Client: What surface does this minibinder cover? The target is a core-binding (CB) domain-containing protein from Enterobacterales.

Target sequence: MTFEQLLEEYFFARLLRPDTQSCYCTAVNQFTHWRNVLPAEVTPHMVLEWRHYLLNVRCIKPVSWNHYMRHMRALYNFAIEQGLLEQFINPFQKTSLWESRKKKKTLTRE

Starting binder: GFSWRNYDLKDPGEFRDFLRDAIDDLRALRDQAIAQGKPSDVIREIEDYAADTLEEGADILNSPQFASLAQELYRLSRLDLKALARELQ

Predicted complex (target, then binder):
């Protein structure tokens, strides 16, 4: 499944106005221009690399970064809930849950 | 339509008033979406937006770039809340 196909599924399900669709398309294009991967290949570490790139290399405003993150997060929440992606973790999730899970894995197994 | 009053966003007190009003509106939209039986991803989107607004508002209040960031957060918030409200119509 490509990002284009995922966006088409999302827009069909949500019936969003063109202006709002453009916000989702812009966020996806910012990510895919930085790294050309499929939606299923995106990892939480890759999103941290993206944050570094946008904030420190491109020097975008923090509010713009949060705006991109919110749109990508919503798109992936939809994809995971609808079974369009098989992963259980949204790589754009806002919490430090990723850090807690790494600690727990270390304690329970190698 | 939101009934946000005009704020002097150069005034930190009025920026705090804006944040409170925006969070209250997002909570009302969340409650409306729940009552309409919207999917859980829509509910989570509204909750995440409210959390984002609170975090960004706190950061902006402590920023040397307060006035410009406050104006930009207001602009983006107004666009996004209008879009959410229209979706829930």
């Amino acid at each position: 499944m490509t990002f284009e196909q995922l966006l088409e599924e999302y827009f069909f399900a949500r019936l969003l106005r063109p202006d709002t669709q453009s916000c989702y398309c812009t966020a996806v294009n910012q990510f895919t221009h930085w790294r050309n991967v499929l939606p299923a290949e995106v990892t939480p570490h890759m999103v941290l690399e993206w944050r570094h790139y946008l904030l420190n290399v491109r020097c975008i405003k923090p509010v713009s970064w949060n705006h991109y993150m919110r749109h990508m997060r919503a798109l992936y929440n939809f994809a995971i809930e609808q079974g369009l992606l098989e992963q259980f973790i949204n790589p754009f999730q806002k919490t430090s849950l990723w850090e807690s899970r790494k600690k727990k894995k270390t304690l329970t197994r190698e | 339509g939101f009934s946000w009053r005009n704020y002097d966003l150069k005034d930190p007190g009025e920026f705090r008033d804006f944040l409170r009003d925006a969070i209250d509106d997002l909570r009302a939209l969340r409650d409306q979406a729940i009552a309409q039986g919207k999917p859980s991803d829509v509910i989570r989107e509204i909750e995440d937006y409210a959390a984002d607004t609170l975090e960004e508002g706190a950061d902006i209040l402590n920023s040397p770039q307060f006035a410009s960031l406050a104006q930009e957060l207001y602009r983006l918030s107004r666009l996004d809340l209008k879009a959410l409200a229209r979706e829930l119509q």

Consultant: It covers a mostly helical face rich in arginine and lysine, with a hydrophobic spot at the target's Val63. The binder's second and third helices meet it with many acidic side chains. All structures and outcomes here are computed, and none has been measured.

Client: The binder's Asn62, in helix 2, has no steady target contact. Could Asn62Lys cost the binder some of its grip?

Consultant: Yes, the predicted grip loosens. Lysine finds no partner either, and the binder's Leu76 comes off the target's Val63, for no evident reason. The starting design remains the current lead.

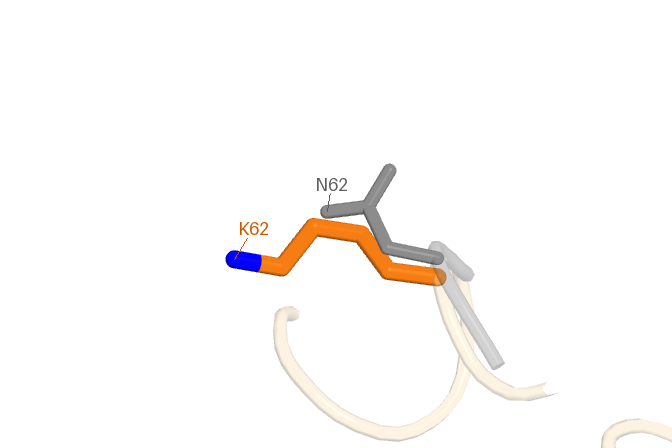
Asn62Lys, with the old side chain gray and the new one orange; target residues, blue in the close-ups, are too distant to appear here. Throughout, dashed lines are the polar contacts of just the one model drawn; a bond that most other predictions lack is treated as absent in the text.

Client: Glu55 in helix 2 forms a salt bridge with the target's Lys94. Does Glu55Arg cost us anything?

Consultant: Yes, predicted binding drops, and this design cannot be placed reliably on the target. Arginine probably turns an attraction to Lys94 into repulsion.

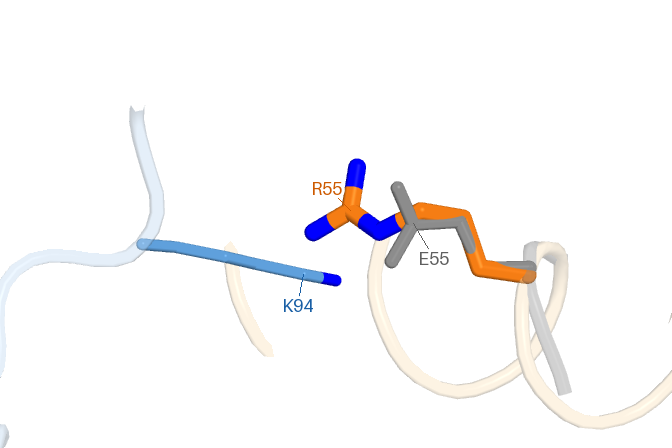
Glu55Arg laid onto the earlier design's pose, beside the target's Lys94.

Client: Glu87 in helix 3 rests against the target's Arg14 and pairs with its charge. Is Glu87Trp enhancing, neutral or detrimental for affinity?

Consultant: Strongly detrimental, by prediction. No dependable bound arrangement emerges, but tryptophan removes the charge and may be too bulky for the site.

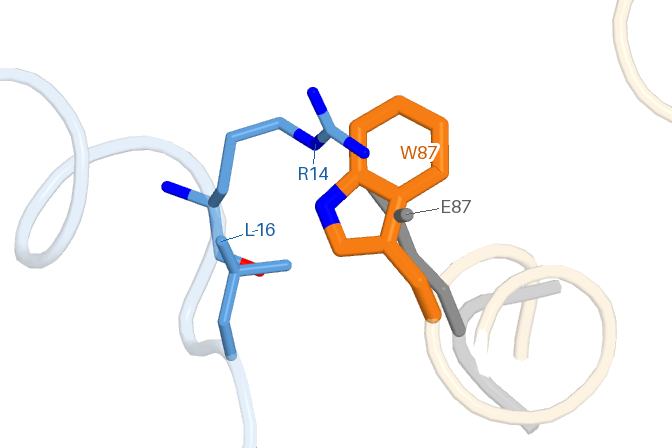
Glu87Trp laid onto the earlier design's pose, with the target's Arg14 and Leu16.

Client: Ala51 in helix 2 only grazes the target's Lys94. Would you call Ala51Glu beneficial, detrimental or neutral?

Consultant: Beneficial, in the model. Glutamate makes a salt bridge with Lys94, and the binder's Leu73 gains contact with the target's Val63. A longer, polar side chain seems to suit this spot. The swap joins the current lead.

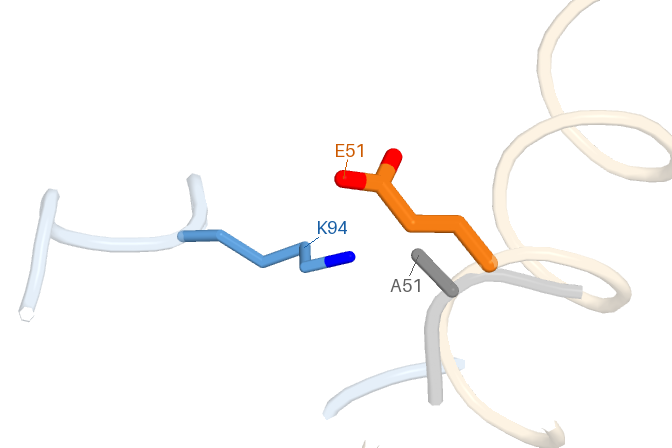
Ala51Glu beside the target's Lys94.

Client: The binder's Glu87 now lies against the target's Leu16 as well as bridging to Arg14. Does Glu87Asp raise, lower or preserve binding?

Consultant: It lowers predicted binding sharply. Aspartate keeps Leu16 and hydrogen-bonds to the target's Arg17 backbone, but loses Arg14. The binder's Asp52 and Glu56 gain bridges to the target's Arg70, while its Glu56, Leu69 and Leu73 leave the target's Val63. Shortening the acid by one carbon may shift the whole binder.

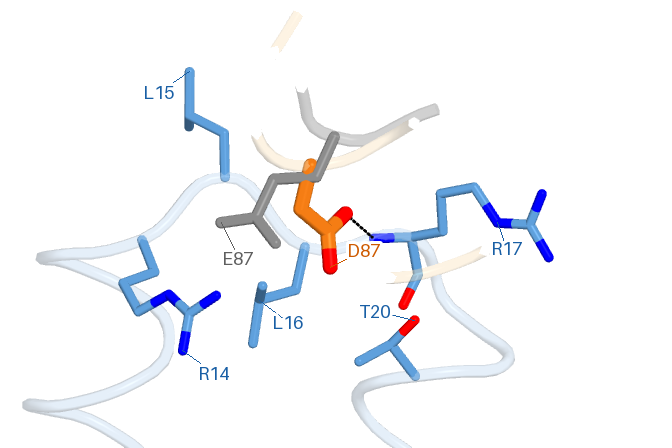
Glu87Asp with the target's Arg14, Leu16, Arg17 and Thr20.

Client: The binder's Glu51 has that bridge to the target's Lys94. Does Glu51Leu do anything to binding at all?

Consultant: Yes, it greatly weakens computed binding. Leucine makes no lasting target contact, and a hydrophobic group is probably a poor match for these charged surroundings.

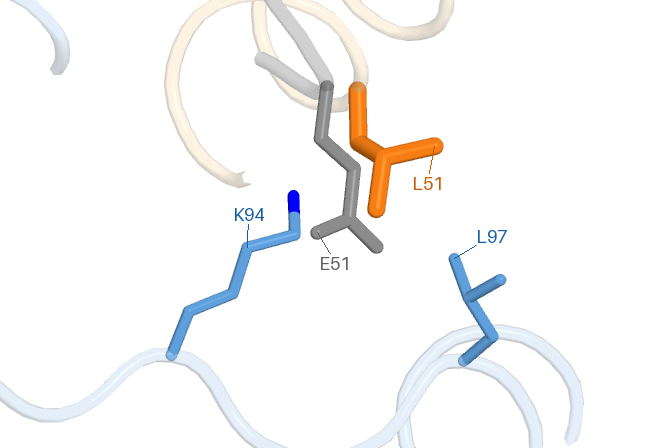
Glu51Leu with the target's Lys94 and Leu97.

Client: Ser68 in helix 3 hydrogen-bonds to the target's Lys61. Could Ser68Arg cost some grip?

Consultant: Yes, the modelled grip loosens a great deal, and the binder's placement becomes uncertain. A large positive group likely sits badly where a small hydroxyl meets the lysine.

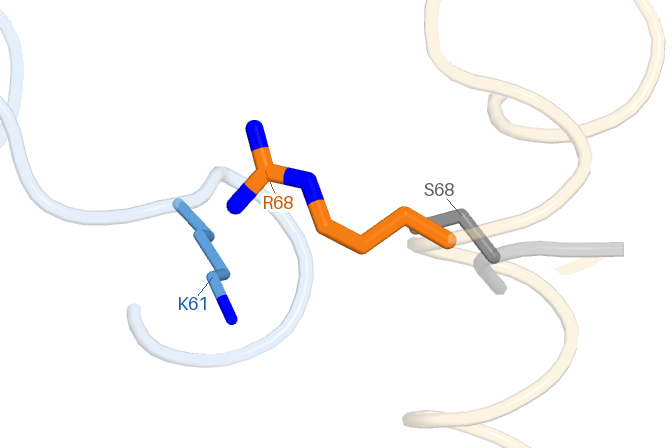
Ser68Arg beside the target's Lys61.

Client: Ile60 in helix 2 just brushes the target's Val63. Is there a cost to Ile60Asn?

Consultant: Yes, a large predicted loss, with no trustworthy bound structure. So faint a contact hardly explains it. Isoleucine may support the binder's own fold, which the polar, less helix-friendly asparagine could unsettle.

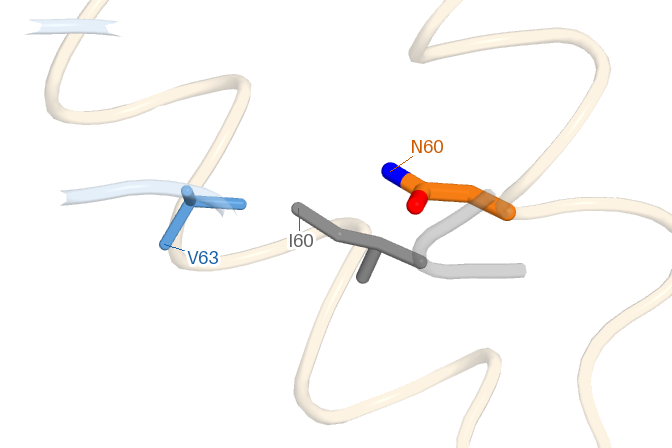
Ile60Asn beside the target's Val63.

Client: Ala83 in helix 3 sits against the target's Thr20. How would you classify the effect of Ala83Asn on affinity?

Consultant: Strongly enhancing, as predicted. Asparagine lies against the target's Arg17 and hydrogen-bonds to it. The binder's Glu87 trades its bridge to the target's Arg14 for hydrogen bonds to Thr20 and the Arg17 backbone. This network probably secures helix 3 to the target's loop. The current lead now carries Ala51Glu and Ala83Asn.

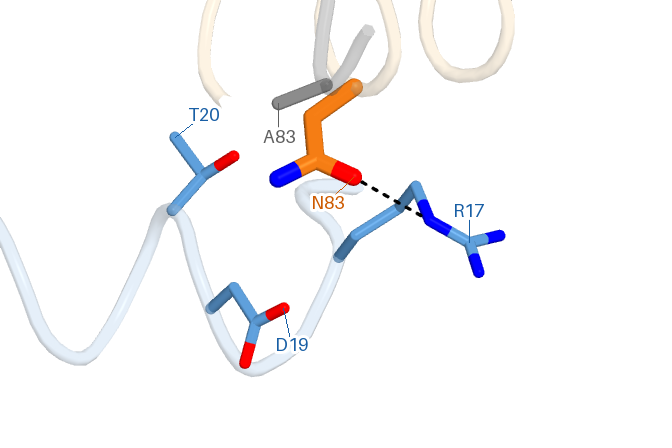
Ala83Asn with the target's Arg17, Asp19 and Thr20.

Client: Leu69 in helix 3 nestles against the target's Lys61 and Val63. Does Leu69Gln raise, lower or preserve binding?

Consultant: It lowers expected binding. Glutamine keeps Val63 but touches the target's Pro62 instead of Lys61, and farther away the binder's Asn83 loses the target's Arg17. Despite some new contacts elsewhere, helix 3 may be less well seated without leucine.

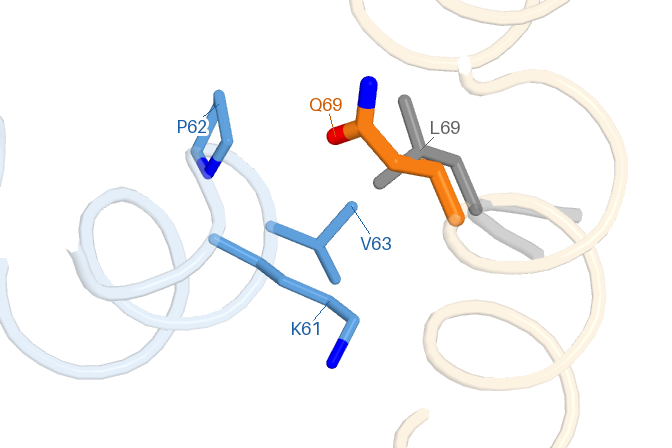
Leu69Gln with the target's Lys61, Pro62 and Val63.

Client: Glu56 in helix 2 touches the target's Val63 and Asn66, hydrogen-bonding to the latter. Does Glu56Val make any difference?

Consultant: Yes, predicted binding is much weaker. Valine still touches Asn66, but the hydrogen bond and the Val63 contact go, and the binder's Glu87 slips off the target's Arg17. The position probably needs both reach and a polar tip.

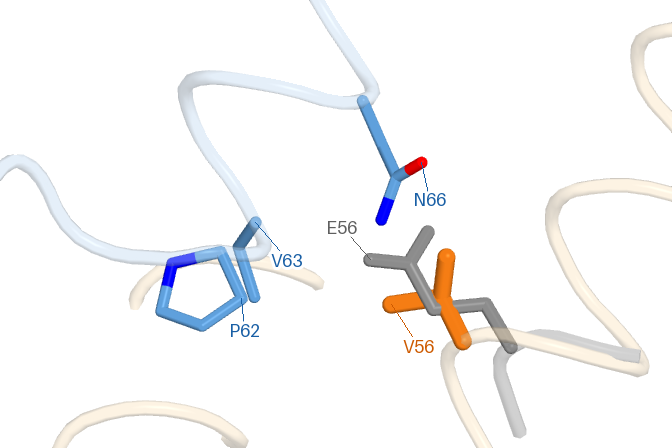
Glu56Val with the target's Pro62, Val63 and Asn66.

Client: Glu45 in helix 2 bridges to the target's Arg14, hydrogen-bonds to its Tyr24 and touches its Ala74. Could Glu45Asn cost some grip?

Consultant: No, the predicted grip tightens. Asparagine keeps Ala74 and hydrogen-bonds to the target's Asn77. Arg14 now pairs with the binder's Asp41 and meets its Pro39 instead of Val42, while the binder's Arg44 loses a bridge to the target's Glu81. With Asp41 taking over the charge pairing, the shorter amide may simply fit better. The current lead takes this swap too.

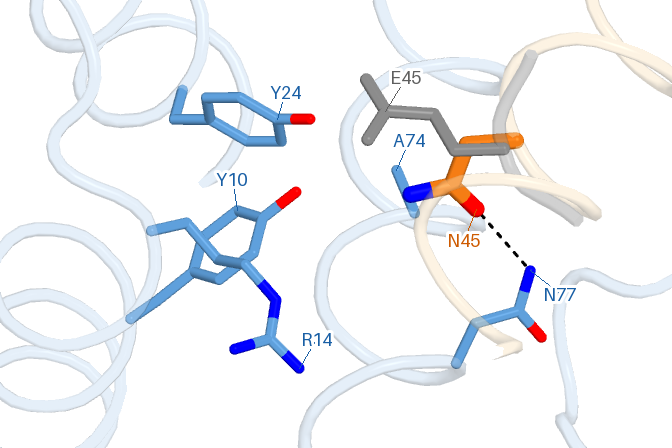
Glu45Asn with the target's Arg14, Tyr24, Ala74 and Asn77.

Client: In this lead, the binder's Glu51 only skims the target's Lys94. Does Glu51Lys cost us anything?

Consultant: No real cost; computed binding holds. Lysine lies against Lys94 despite the like charge, so the earlier salt bridge is unlikely to be the whole story. Given alanine and leucine, a long, water-friendly side chain may be what counts, though the surrounding design has changed. The current lead keeps glutamate.

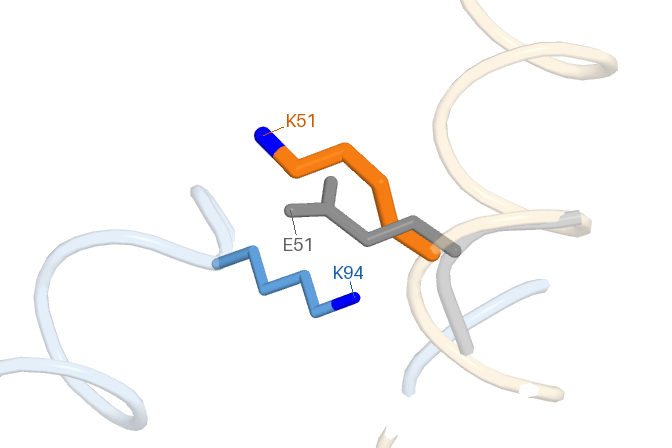
Glu51Lys beside the target's Lys94.

Client: Asp80 in helix 3 hydrogen-bonds to the target's His67 and bridges to its Arg70. Is Asp80Tyr enhancing, neutral or detrimental?

Consultant: Highly detrimental to predicted affinity. Tyrosine holds neither partner, and the binder's Asn83 loses its hydrogen bond to the target's Arg17. New salt bridges elsewhere apparently cannot replace a compact acid here.

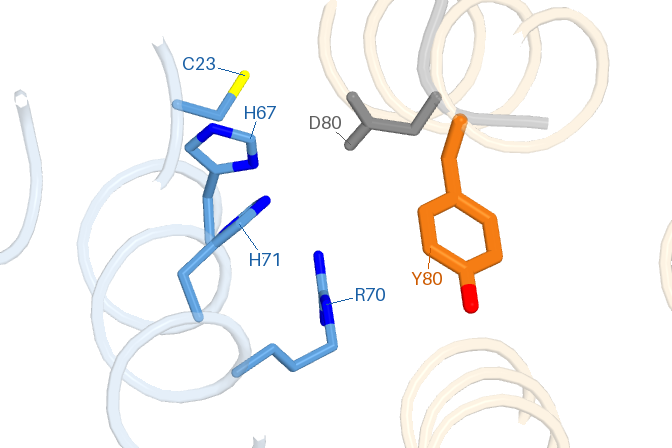
Asp80Tyr with the target's Cys23, His67, Arg70 and His71.

Client: Asp41 in helix 2 bridges to the target's Arg14 and touches its Asn77 and Phe78. It also has a backbone hydrogen bond with the target's Glu81, whose like charge is close. Which label fits Asp41Lys: beneficial, detrimental or neutral?

Consultant: Detrimental, and severely so in the prediction, which settles on no clear placement. Lysine might suit Glu81, but repulsion from Arg14 probably outweighs that.

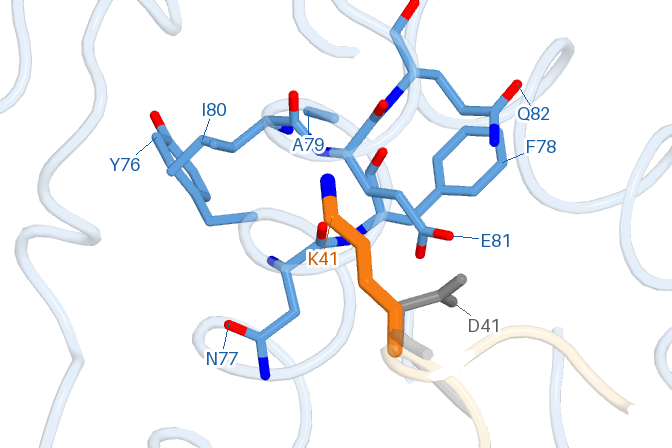
Asp41Lys laid onto the earlier design's pose, with the target's Asn77, Phe78 and Glu81.

Client: Consider Asp41Trp, replacing that same partner of the target's Arg14. Does it raise, lower or preserve binding?

Consultant: It lowers modelled binding steeply. The ring touches the target's Tyr10, Arg14, Phe78 and Glu81, and the backbone bond survives. But this position's salt bridge goes, and the binder's Pro39 and Leu69 lose the target's Arg14 and Lys61, respectively. Polar contacts gained elsewhere do not compensate, so both swaps suggest a need for a small acid.

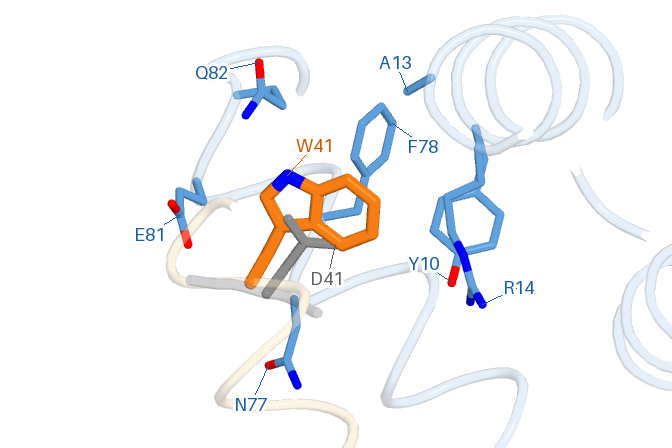
Asp41Trp with the target's Tyr10, Arg14, Phe78 and Glu81.

Client: In the current lead, Leu69 still rests on the target's Lys61 and Val63. Does Leu69Arg do anything to binding?

Consultant: Yes, it weakens predicted binding. Arginine touches only the target's Pro62. The binder's Leu76 picks up Val63, but its Asn83 again loses the target's Arg17. As with glutamine, a polar replacement seems to disturb how helix 3 sits.

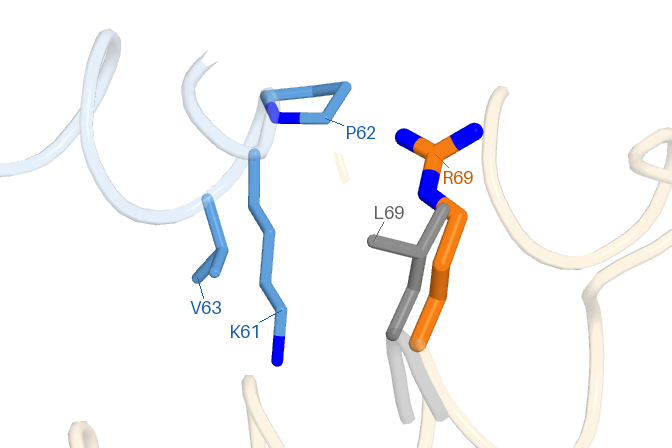
Leu69Arg with the target's Lys61, Pro62 and Val63.

Client: Ser40 in helix 2 hydrogen-bonds to the target's Glu81. Could Ser40Arg cost some grip?

Consultant: No, the expected grip stays about as before. Arginine lies along Glu81 and forms a salt bridge, probably exchanging one polar contact for another of similar worth. Serine stays.

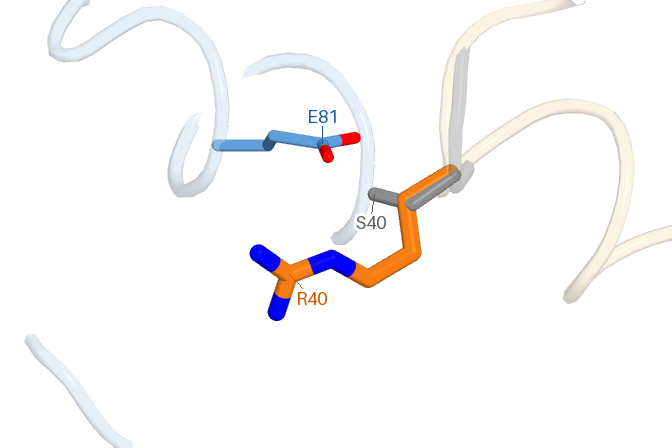
Ser40Arg beside the target's Glu81.

Client: Which design comes out best overall?

Consultant: The one carrying Glu45Asn, Ala51Glu and Ala83Asn. Its interface is confidently modelled and predicted to be far better than the starting one.

Its sequence: GFSWRNYDLKDPGEFRDFLRDAIDDLRALRDQAIAQGKPSDVIRNIEDYAEDTLEEGADILNSPQFASLAQELYRLSRLDLKNLARELQ

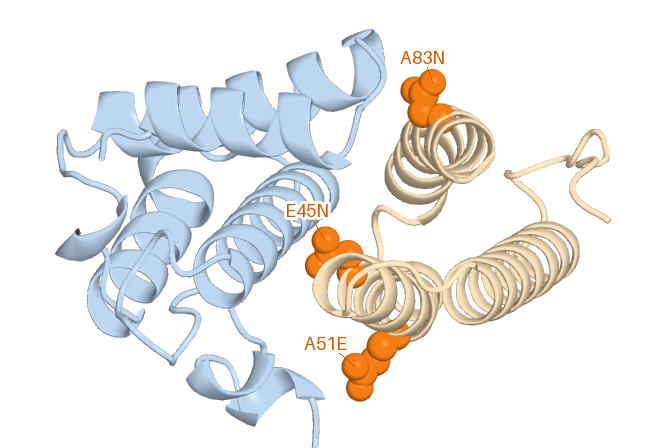
The whole final complex, with the target pale blue, the binder pale orange and the side chains that differ from the start as orange spheres.

Client: So what does this target want from a binder?

Consultant: The predictions favor acids facing its positive residues: the binder's Asp41 at the target's Arg14, Glu55 at Lys94, and Asp80 at Arg70 and His67. The binder's Asp52 also bridges to the target's Arg73 and Lys94, though no swap tests it.

They also favor hydrogen-bonding groups of suitable length. That means asparagine at binder positions 45 and 83, for the target's Asn77 and Arg17, and glutamate at 56 and 87, for its Asn66 and the stretch from Leu16 to Thr20. Near the target's Val63, the binder's Ile60 and Leu69 do best left hydrophobic. Binder position 51 accepts glutamate or lysine, and 40 accepts serine or arginine.

The predictions argue against positive side chains at binder positions 41, 55, 62, 68 and 69, aromatic rings replacing the acids at 41, 80 and 87, hydrophobic replacements at 51 and 56, and a shorter acid at 87.